The starting design is a nanobody that rests all three of its CDR loops on the target, a DUF2442 domain-containing protein from Rubrivirga.

Target: MALRTIVSARPAHEGVLHVRFASGEERLFDTRPFQRSDFFQRLADPGYFAQVRVEAGTVTWPEGHDFDPGTVFARGEEVGASAGRAR

Starting nanobody: QVQLQESGGGLVQAGGSLRLSCAASGRSISSYTMGWFRKAPGKEREFVAAIDGFDGTTYYADSVKGRFAFSRDNAKNTVYLQMNSLKPEDTAVYYCVATRSLSLSRIRAGVNYYWGQGTQVTVSS

Computed backbone of the complex, before any changes:
């Protein structure tokens, strides 16, 4: 069961997604570390990456690639967190 | 497109063991989450096991946990399901499956999979 339902997602910059959770929380999720694997190397293609959609509460691509939404939440960076200021 | 061919099914007595194999062709299994589903007569298809395509984490249905072990051999482009302590309730056609998903809910639901043709496992009492 996914505790962190994603409701929208879009490319923020190459390999990075801006996601919004049902809770209202927003995170930047960097997929580039995952792209080094055979499993995810398709995401390195910007045209393919841009086809991301939200389906069944998570980020999904046309060939069926996805991430568990709990992983996206846990590894995502809070919007504004890198600036060292209050969230 | 990945094609999957199961083997190793058969008739075995309760308490026995079988090892199922699934040879993949057309694409490398390193690009997929691999899994097994089973279908018994009169029942819906049931998730059995999966091995995460990214980091090799294994997942099992509660009914088989501790008895079945799933493994992957990328060099042979083959996955294996070691089935121990078999019960009559394990009787089913077992299907090898492949998906690009890492979402546990999708993995368990069998959505957007490539499917093998199935291999019969029959466990007699």
């Amino acid at each position: 069961m996914a505790l962190r339902t994603i409701v929208s997602a879009r490319p923020a910059h190459e390999g990075v997604l801006h996601v919004r959770f049902a809770s209202g929380e927003e995170r930047l999720f960097d997929t580039r570390p995952f792209q080094r694997s055979d499993f995810f190397q398709r995401l390195a293609d910007p045209g393919y990456f841009a086809q991301v959609r939200v389906e069944a509460g998570t980020v999904t691509w046309p060939e069926g690639h996805d991430f568990d939404p709990g992983t996206v939440f846990a590894r995502g960076e809070e919007v504004g967190a890198s600036a060292g200021r209050a969230r | 497109q990945v094609q999957l061919q199961e083997s190793g099914g058969g008739l075995v007595q309760a308490g026995g063991s079988l090892r199922l194999s699934c040879a993949a062709s057309g694409r490398s299994i390193s690009s997929y989450t691999m899994g097994w589903f089973r279908k018994a007569p009169g029942k819906e298809r049931e998730f059995v096991a999966a091995i995460d395509g990214f980091d090799g984490t294994t997942y099992y249905a509660d009914s088989v946990k501790g008895r079945f072990a799933f493994s992957r051999d990328n060099a042979k482009n083959t996955v294996y399901l070691q089935m121990n302590s078999l019960k009559p309730e394990d009787t089913a056609v077992y299907y090898c499956v492949a998906t690009r998903s890492l979402s546990l809910s999708r993995i368990r639901a069998g959505v957007n999979y490539y499917w093998g043709q199935g291999t019969q496992v029959t466990v007699s009492s």

Every structure and every effect on binding described here comes from computational prediction rather than measurement. Residues are numbered sequentially along each chain, not by an antibody scheme, and all mutations are in the nanobody.

The nanobody covers an aromatic patch, with F54 in CDR2 against target F34, S37 and F40, and L102 in CDR3 against target F39 and F40. Nearby, S30 in CDR1 hydrogen-bonds to target D38.

CDR3 also engages an acidic surface formed largely by strands. R100 lies against target G64 and H65, and S101 hydrogen-bonds to target D66. Backbone hydrogen bonds link L102 and S103 to target D66, and L104 to target D68. R106 forms salt bridges with target E55 and D66, and hydrogen bonds with target T60 and the E55 backbone.

## Trial 1: S31E/S101N

S31E/S101N gives a much poorer predicted binder than the starting design. Originally, S31 grazes target D38 and F39, while S101 bonds to target D66. The variant has no reliable pose, so its contacts are unknown. Glutamate may be repelled by D38, or asparagine may fit poorly against D66. The starting sequence remains the working design, the best so far and the basis for the next trial.

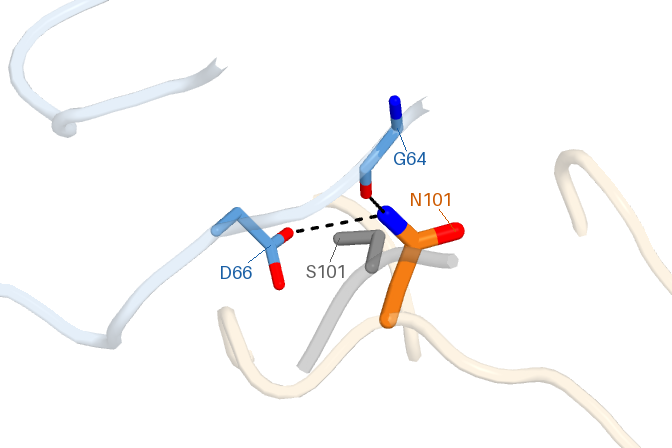
S101N beside target G64 and D66, with the old side chain in gray, the new one in orange and target residues in blue. Each close-up shows one of several predicted models, with close polar atoms joined by dashes; the text counts only contacts that most of the models share.

## Trial 2: S30A/L102F

With S30A/L102F, predicted affinity decreases sharply, and no dependable complex emerges. Alanine lacks the hydroxyl that S30 offers target D38. Phenylalanine is as hydrophobic as one might want beside target F39 and F40, but is larger and more rigid than leucine. The two effects cannot be separated here.

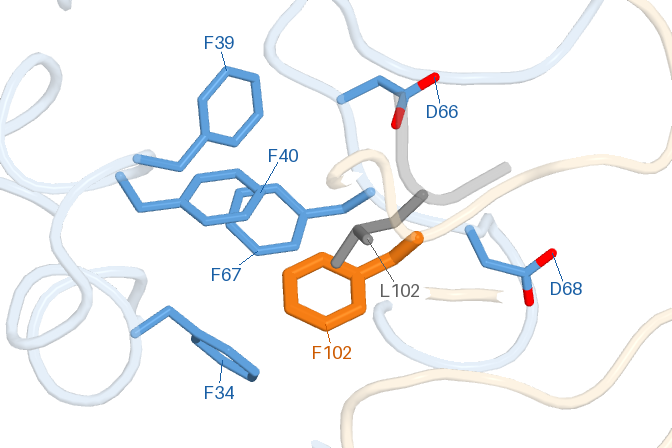
L102F among target F34, F39, F40 and F67.

## Trial 3: S103M/R106S

S103M/R106S scores far below the working design and cannot be placed with confidence. S103 binds target D66 through the backbone, which methionine could in principle still do. Serine at 106, however, has neither the charge nor the reach to bridge target E55 and D66, making it the likelier cause.

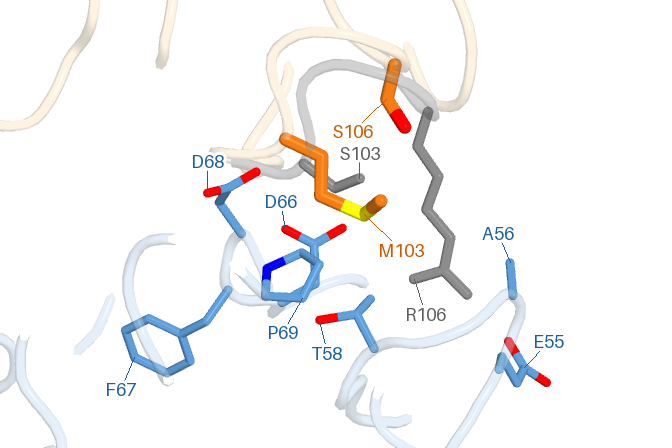
S103M and R106S with target E55, T58, D66 and D68.

## Trial 4: S103T/R106S

S103T/R106S is also a much poorer predicted binder, with an uncertain pose. Threonine is a mild substitute for the serine beside target D66. A similar result with this gentler partner strengthens the suspicion that losing the arginine is costly.

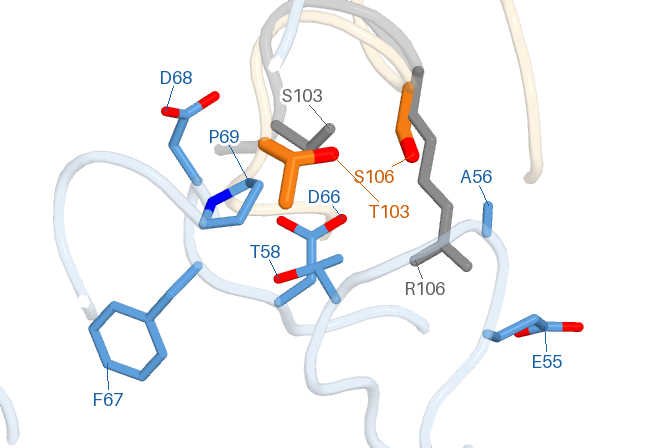
S103T/R106S laid onto the working design's pose, near target E55, D66 and D68.

## Trial 5: G53V/L102Q

G53V/L102Q scores below the working design. In CDR2, valine packs against target F39, which glycine only brushed. Q102 keeps the contact with target F39 and the backbone bond to D66, and adds a hydrogen bond to the target D68 backbone, but it loses F40. The new contacts may not repay the cost of putting a polar amide beside the aromatic patch.

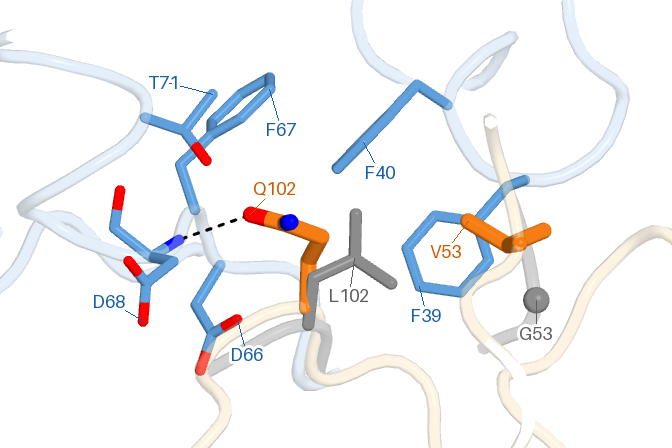
G53V and L102Q with target F39, F40, D66 and D68.

## Trial 6: F54L/R106S

Predicted affinity decreases greatly with F54L/R106S, and the binding mode is unresolved. Leucine replaces the ring that lies against target F34, S37 and F40, while serine again removes the salt bridges. Since R106S already accompanies large losses, this says little about leucine at 54.

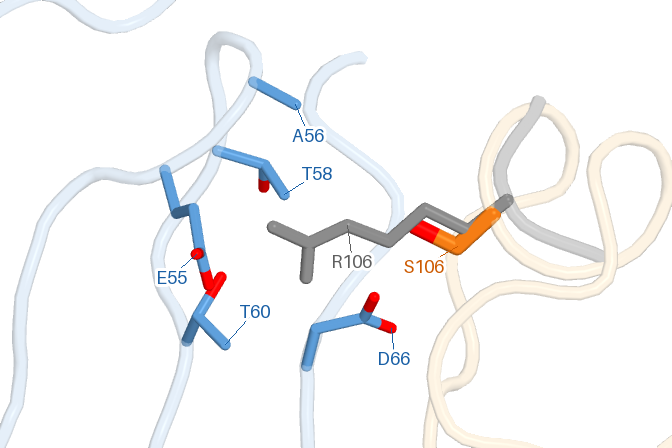
R106S superimposed on the working design's pose, with target E55, T60 and D66.

## Trial 7: S31N/G53F

S31N/G53F scores about level with the working design. The pose shifts, bringing N31 against target D38 and F53 against target F40, where the old residues had only glancing contacts with the patch. Binder R100 gains a salt bridge to target D38 and packing on F39. In exchange, binder S30 lets go of D38, and binder F54 trades target S37 for P33. Gains and losses appear to cancel, and the mutations are not kept.

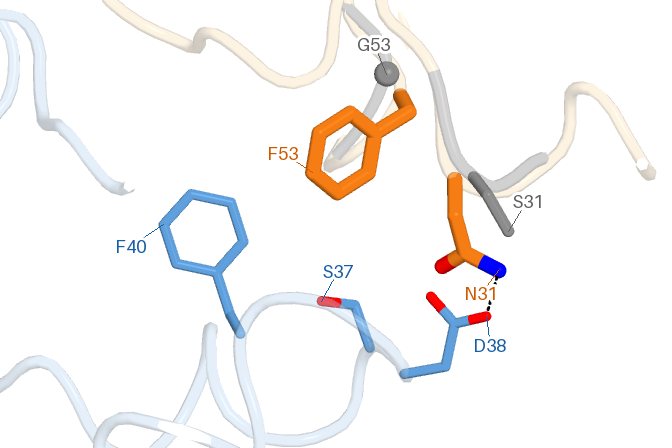
S31N/G53F near target S37, D38 and F40, with the old binder laid onto the new pose.

## Trial 8: R100T/R106Q

R100T/R106Q yields a far poorer predicted binder with no trustworthy pose. The mutations remove both the arginine lying along target G64 and H65 and the one pairing with target E55 and D66. Glutamine can hydrogen-bond but is neutral, so the result is consistent with this acidic surface favoring positive charge.

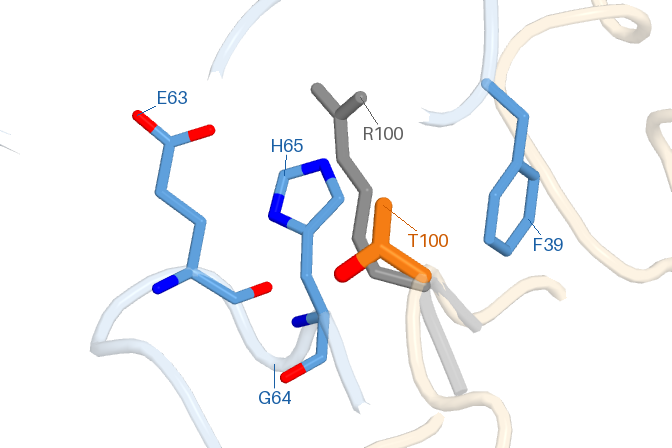
R100T placed on the working design's pose, beside target E63, G64 and H65.

## Trial 9: Y32M/T99I

Y32M/T99I scores far below the working design, and its placement is uncertain. Both original residues only skim target F39, so direct contacts do not explain the loss. They may help support the shapes of CDR1 and CDR3.

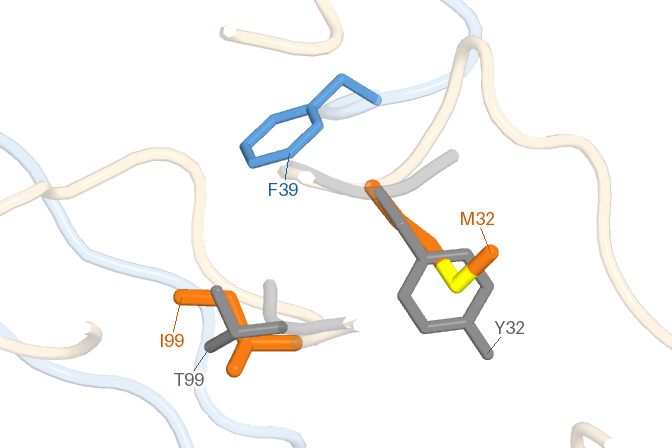
Y32M/T99I overlaid on the working design's pose, next to target F39.

## Trial 10: S30N/L102Y

S30N/L102Y is a better predicted binder and becomes the working design. N30 still packs against target D38, though without the hydrogen bond. Y102 retains leucine's contacts with target F39, F40 and D66, and also reaches target F67.

Fuller packing in the aromatic patch is a plausible reason. Yet a ring at 102 does not guarantee a gain, as S30A/L102F shows. The difference could lie in the tyrosine hydroxyl, in asparagine versus alanine at 30, or in both.

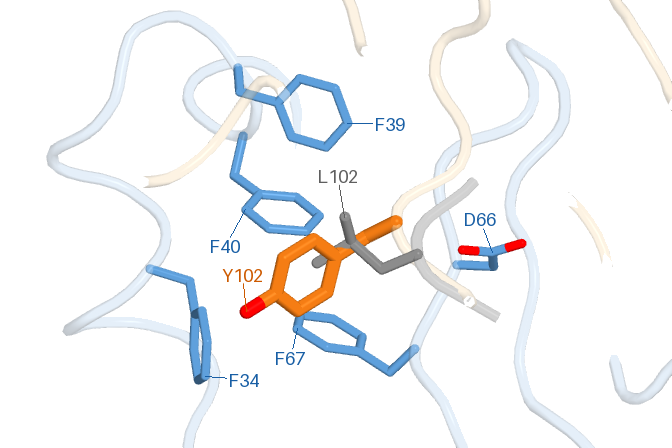
L102Y with target F34, F39, F40, D66 and F67.

## Trial 11: G53R/Y102K

With G53R/Y102K, predicted affinity decreases steeply from that of the new working design, and no reliable pose is found. Lysine replaces the ring lying against target F39, F40 and F67, while arginine adds bulk and charge near F39. Positive charge probably suits this hydrophobic patch poorly, despite the acidic residues nearby.

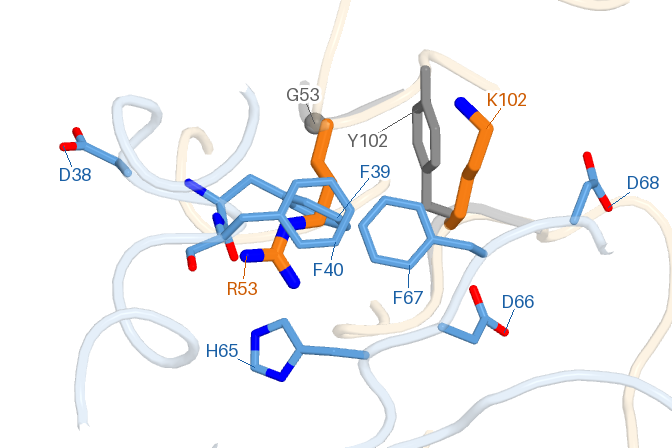
G53R/Y102K laid onto the working design's pose, with target D38, F39, F40 and F67.

## Trial 12: Y32S/F54Y

Y32S/F54Y is a much poorer predicted binder, without a settled pose. Serine removes a large ring at the edge of target F39, and tyrosine adds a hydroxyl where F54 meets target F34, S37 and F40. That hydroxyl may be hard to accommodate, or Y32 may have a structural role, as trial 9 also suggests.

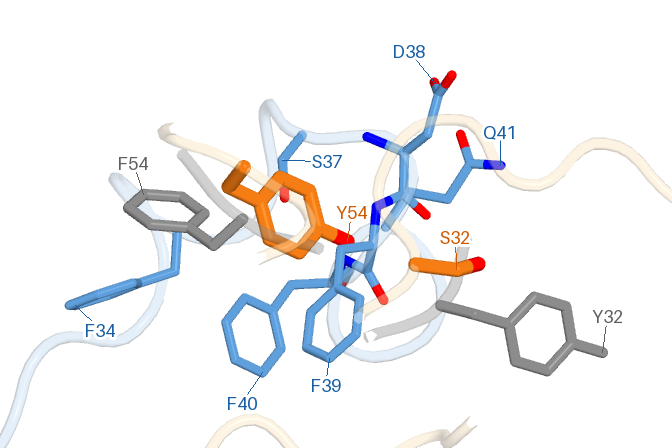
Y32S/F54Y superimposed on the working design's pose, near target F34, S37, F39 and F40.

## Trial 13: T33K/R106A

T33K/R106A scores far below the working design and gives no convincing complex. Alanine cannot reproduce the bonds from R106 to target E55, T60 and D66. Lysine preserves the net charge, but at a position that lightly touches target F39, suggesting that where a charge sits matters.

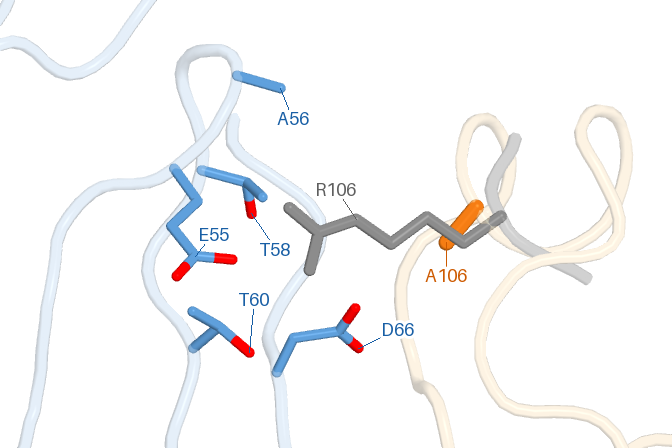
R106A with target E55, T58, T60 and D66.

## Trial 14: S31N/S105Y

Predicted affinity decreases sharply with S31N/S105Y, leaving the pose in doubt. Both serines are peripheral, S31 by target D38 and F39 and S105 by target D68, so their contacts explain little. S31N is tolerated in trial 7, which points tentatively to the bulk of Y105, although the sequence background differs.

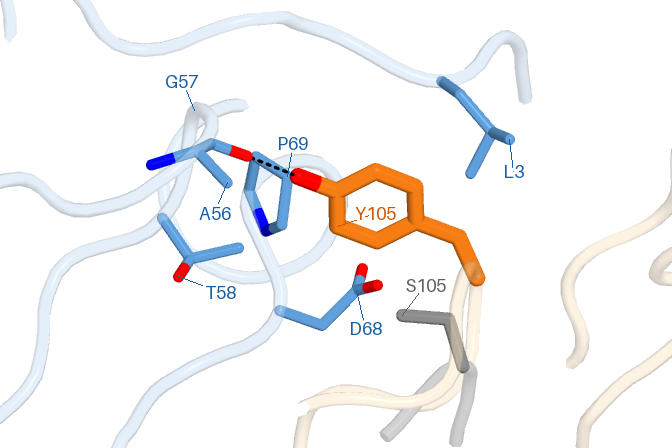
S105Y near target A56, T58, D68 and P69.

## Trial 15: G53F/Y102N

G53F/Y102N makes a far poorer predicted binder whose position cannot be established. Asparagine is short and polar, and unlikely to cover target F39, F40 and F67 as Y102 does. G53F, near target F39, is tolerated in trial 7, so losing the tyrosine is the more probable cause.

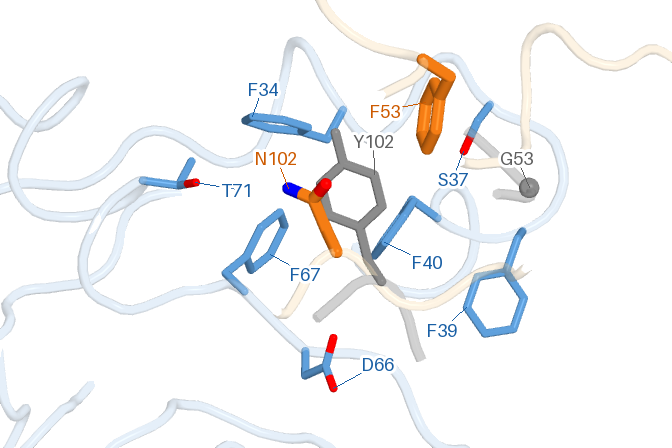
G53F and Y102N among target F34, F39, F40 and F67.

## Trial 16: S101R/Y113N

With S101R/Y113N, predicted affinity increases greatly, and both mutations are kept. Where S101 offered a hydrogen bond to target D66, R101 forms salt bridges with target E55 and D66, hydrogen-bonds to the G64 backbone, and packs against G64 and D66. Binder S103 gains packing on target D68, while binder R106 gives up its bond to the E55 backbone and its salt bridge with D66.

R101 thus seems to take over the acidic pair from a better position. Neither tyrosine nor asparagine at 113 has a lasting contact with the target, though an indirect contribution from Y113N cannot be excluded.

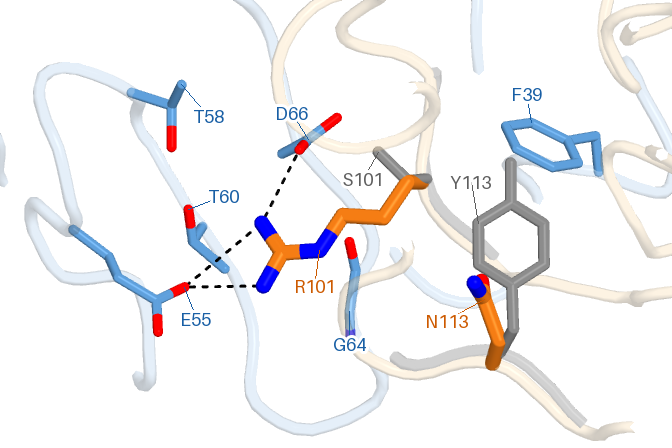
S101R/Y113N with target E55, T60, G64 and D66.

## The resulting design

The best design carries S30N/S101R/L102Y/Y113N and is a far better predicted binder than the starting nanobody.

Final sequence: QVQLQESGGGLVQAGGSLRLSCAASGRSINSYTMGWFRKAPGKEREFVAAIDGFDGTTYYADSVKGRFAFSRDNAKNTVYLQMNSLKPEDTAVYYCVATRRYSLSRIRAGVNNYWGQGTQVTVSS

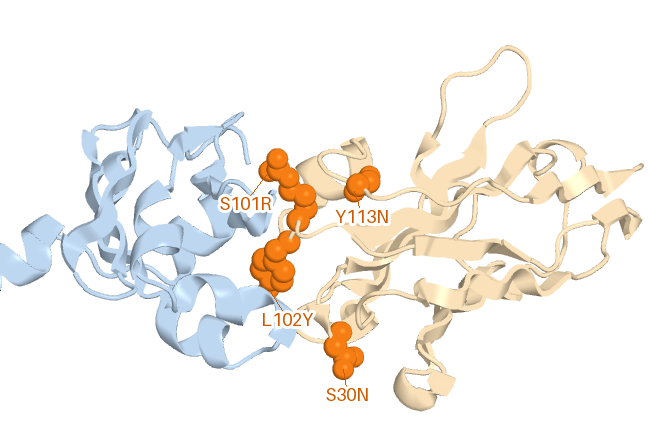
The whole final complex, with the target in pale blue, the binder in pale orange and the side chains that differ from the start as orange spheres.

## What the target asks of a binder

The predictions favor aromatic side chains on the target's phenylalanine patch, with binder F54 against target F34 and F40, and binder Y102 against target F39, F40 and F67. At the rim, the small polar N30 rests on target D38.

Along the acidic surface they favor arginines in CDR3. R101 pairs with target E55 and D66, while R100 lies along target G64 and H65 and, in the final design, forms a salt bridge with target E63. Backbone hydrogen bonds from binder positions 102 and 103 hold the loop against D66. R106 ends up packed on target T58 and is prudent to keep: every variant lacking it scores far lower, although each has a second mutation and none contains R101.

The predictions argue against glutamine, asparagine or lysine at 102, against stripping positive charge from CDR3, and against assuming that lightly contacting residues such as Y32 or S105 are free to change. Because the mutations all come in pairs, these preferences remain inferences about the individual positions.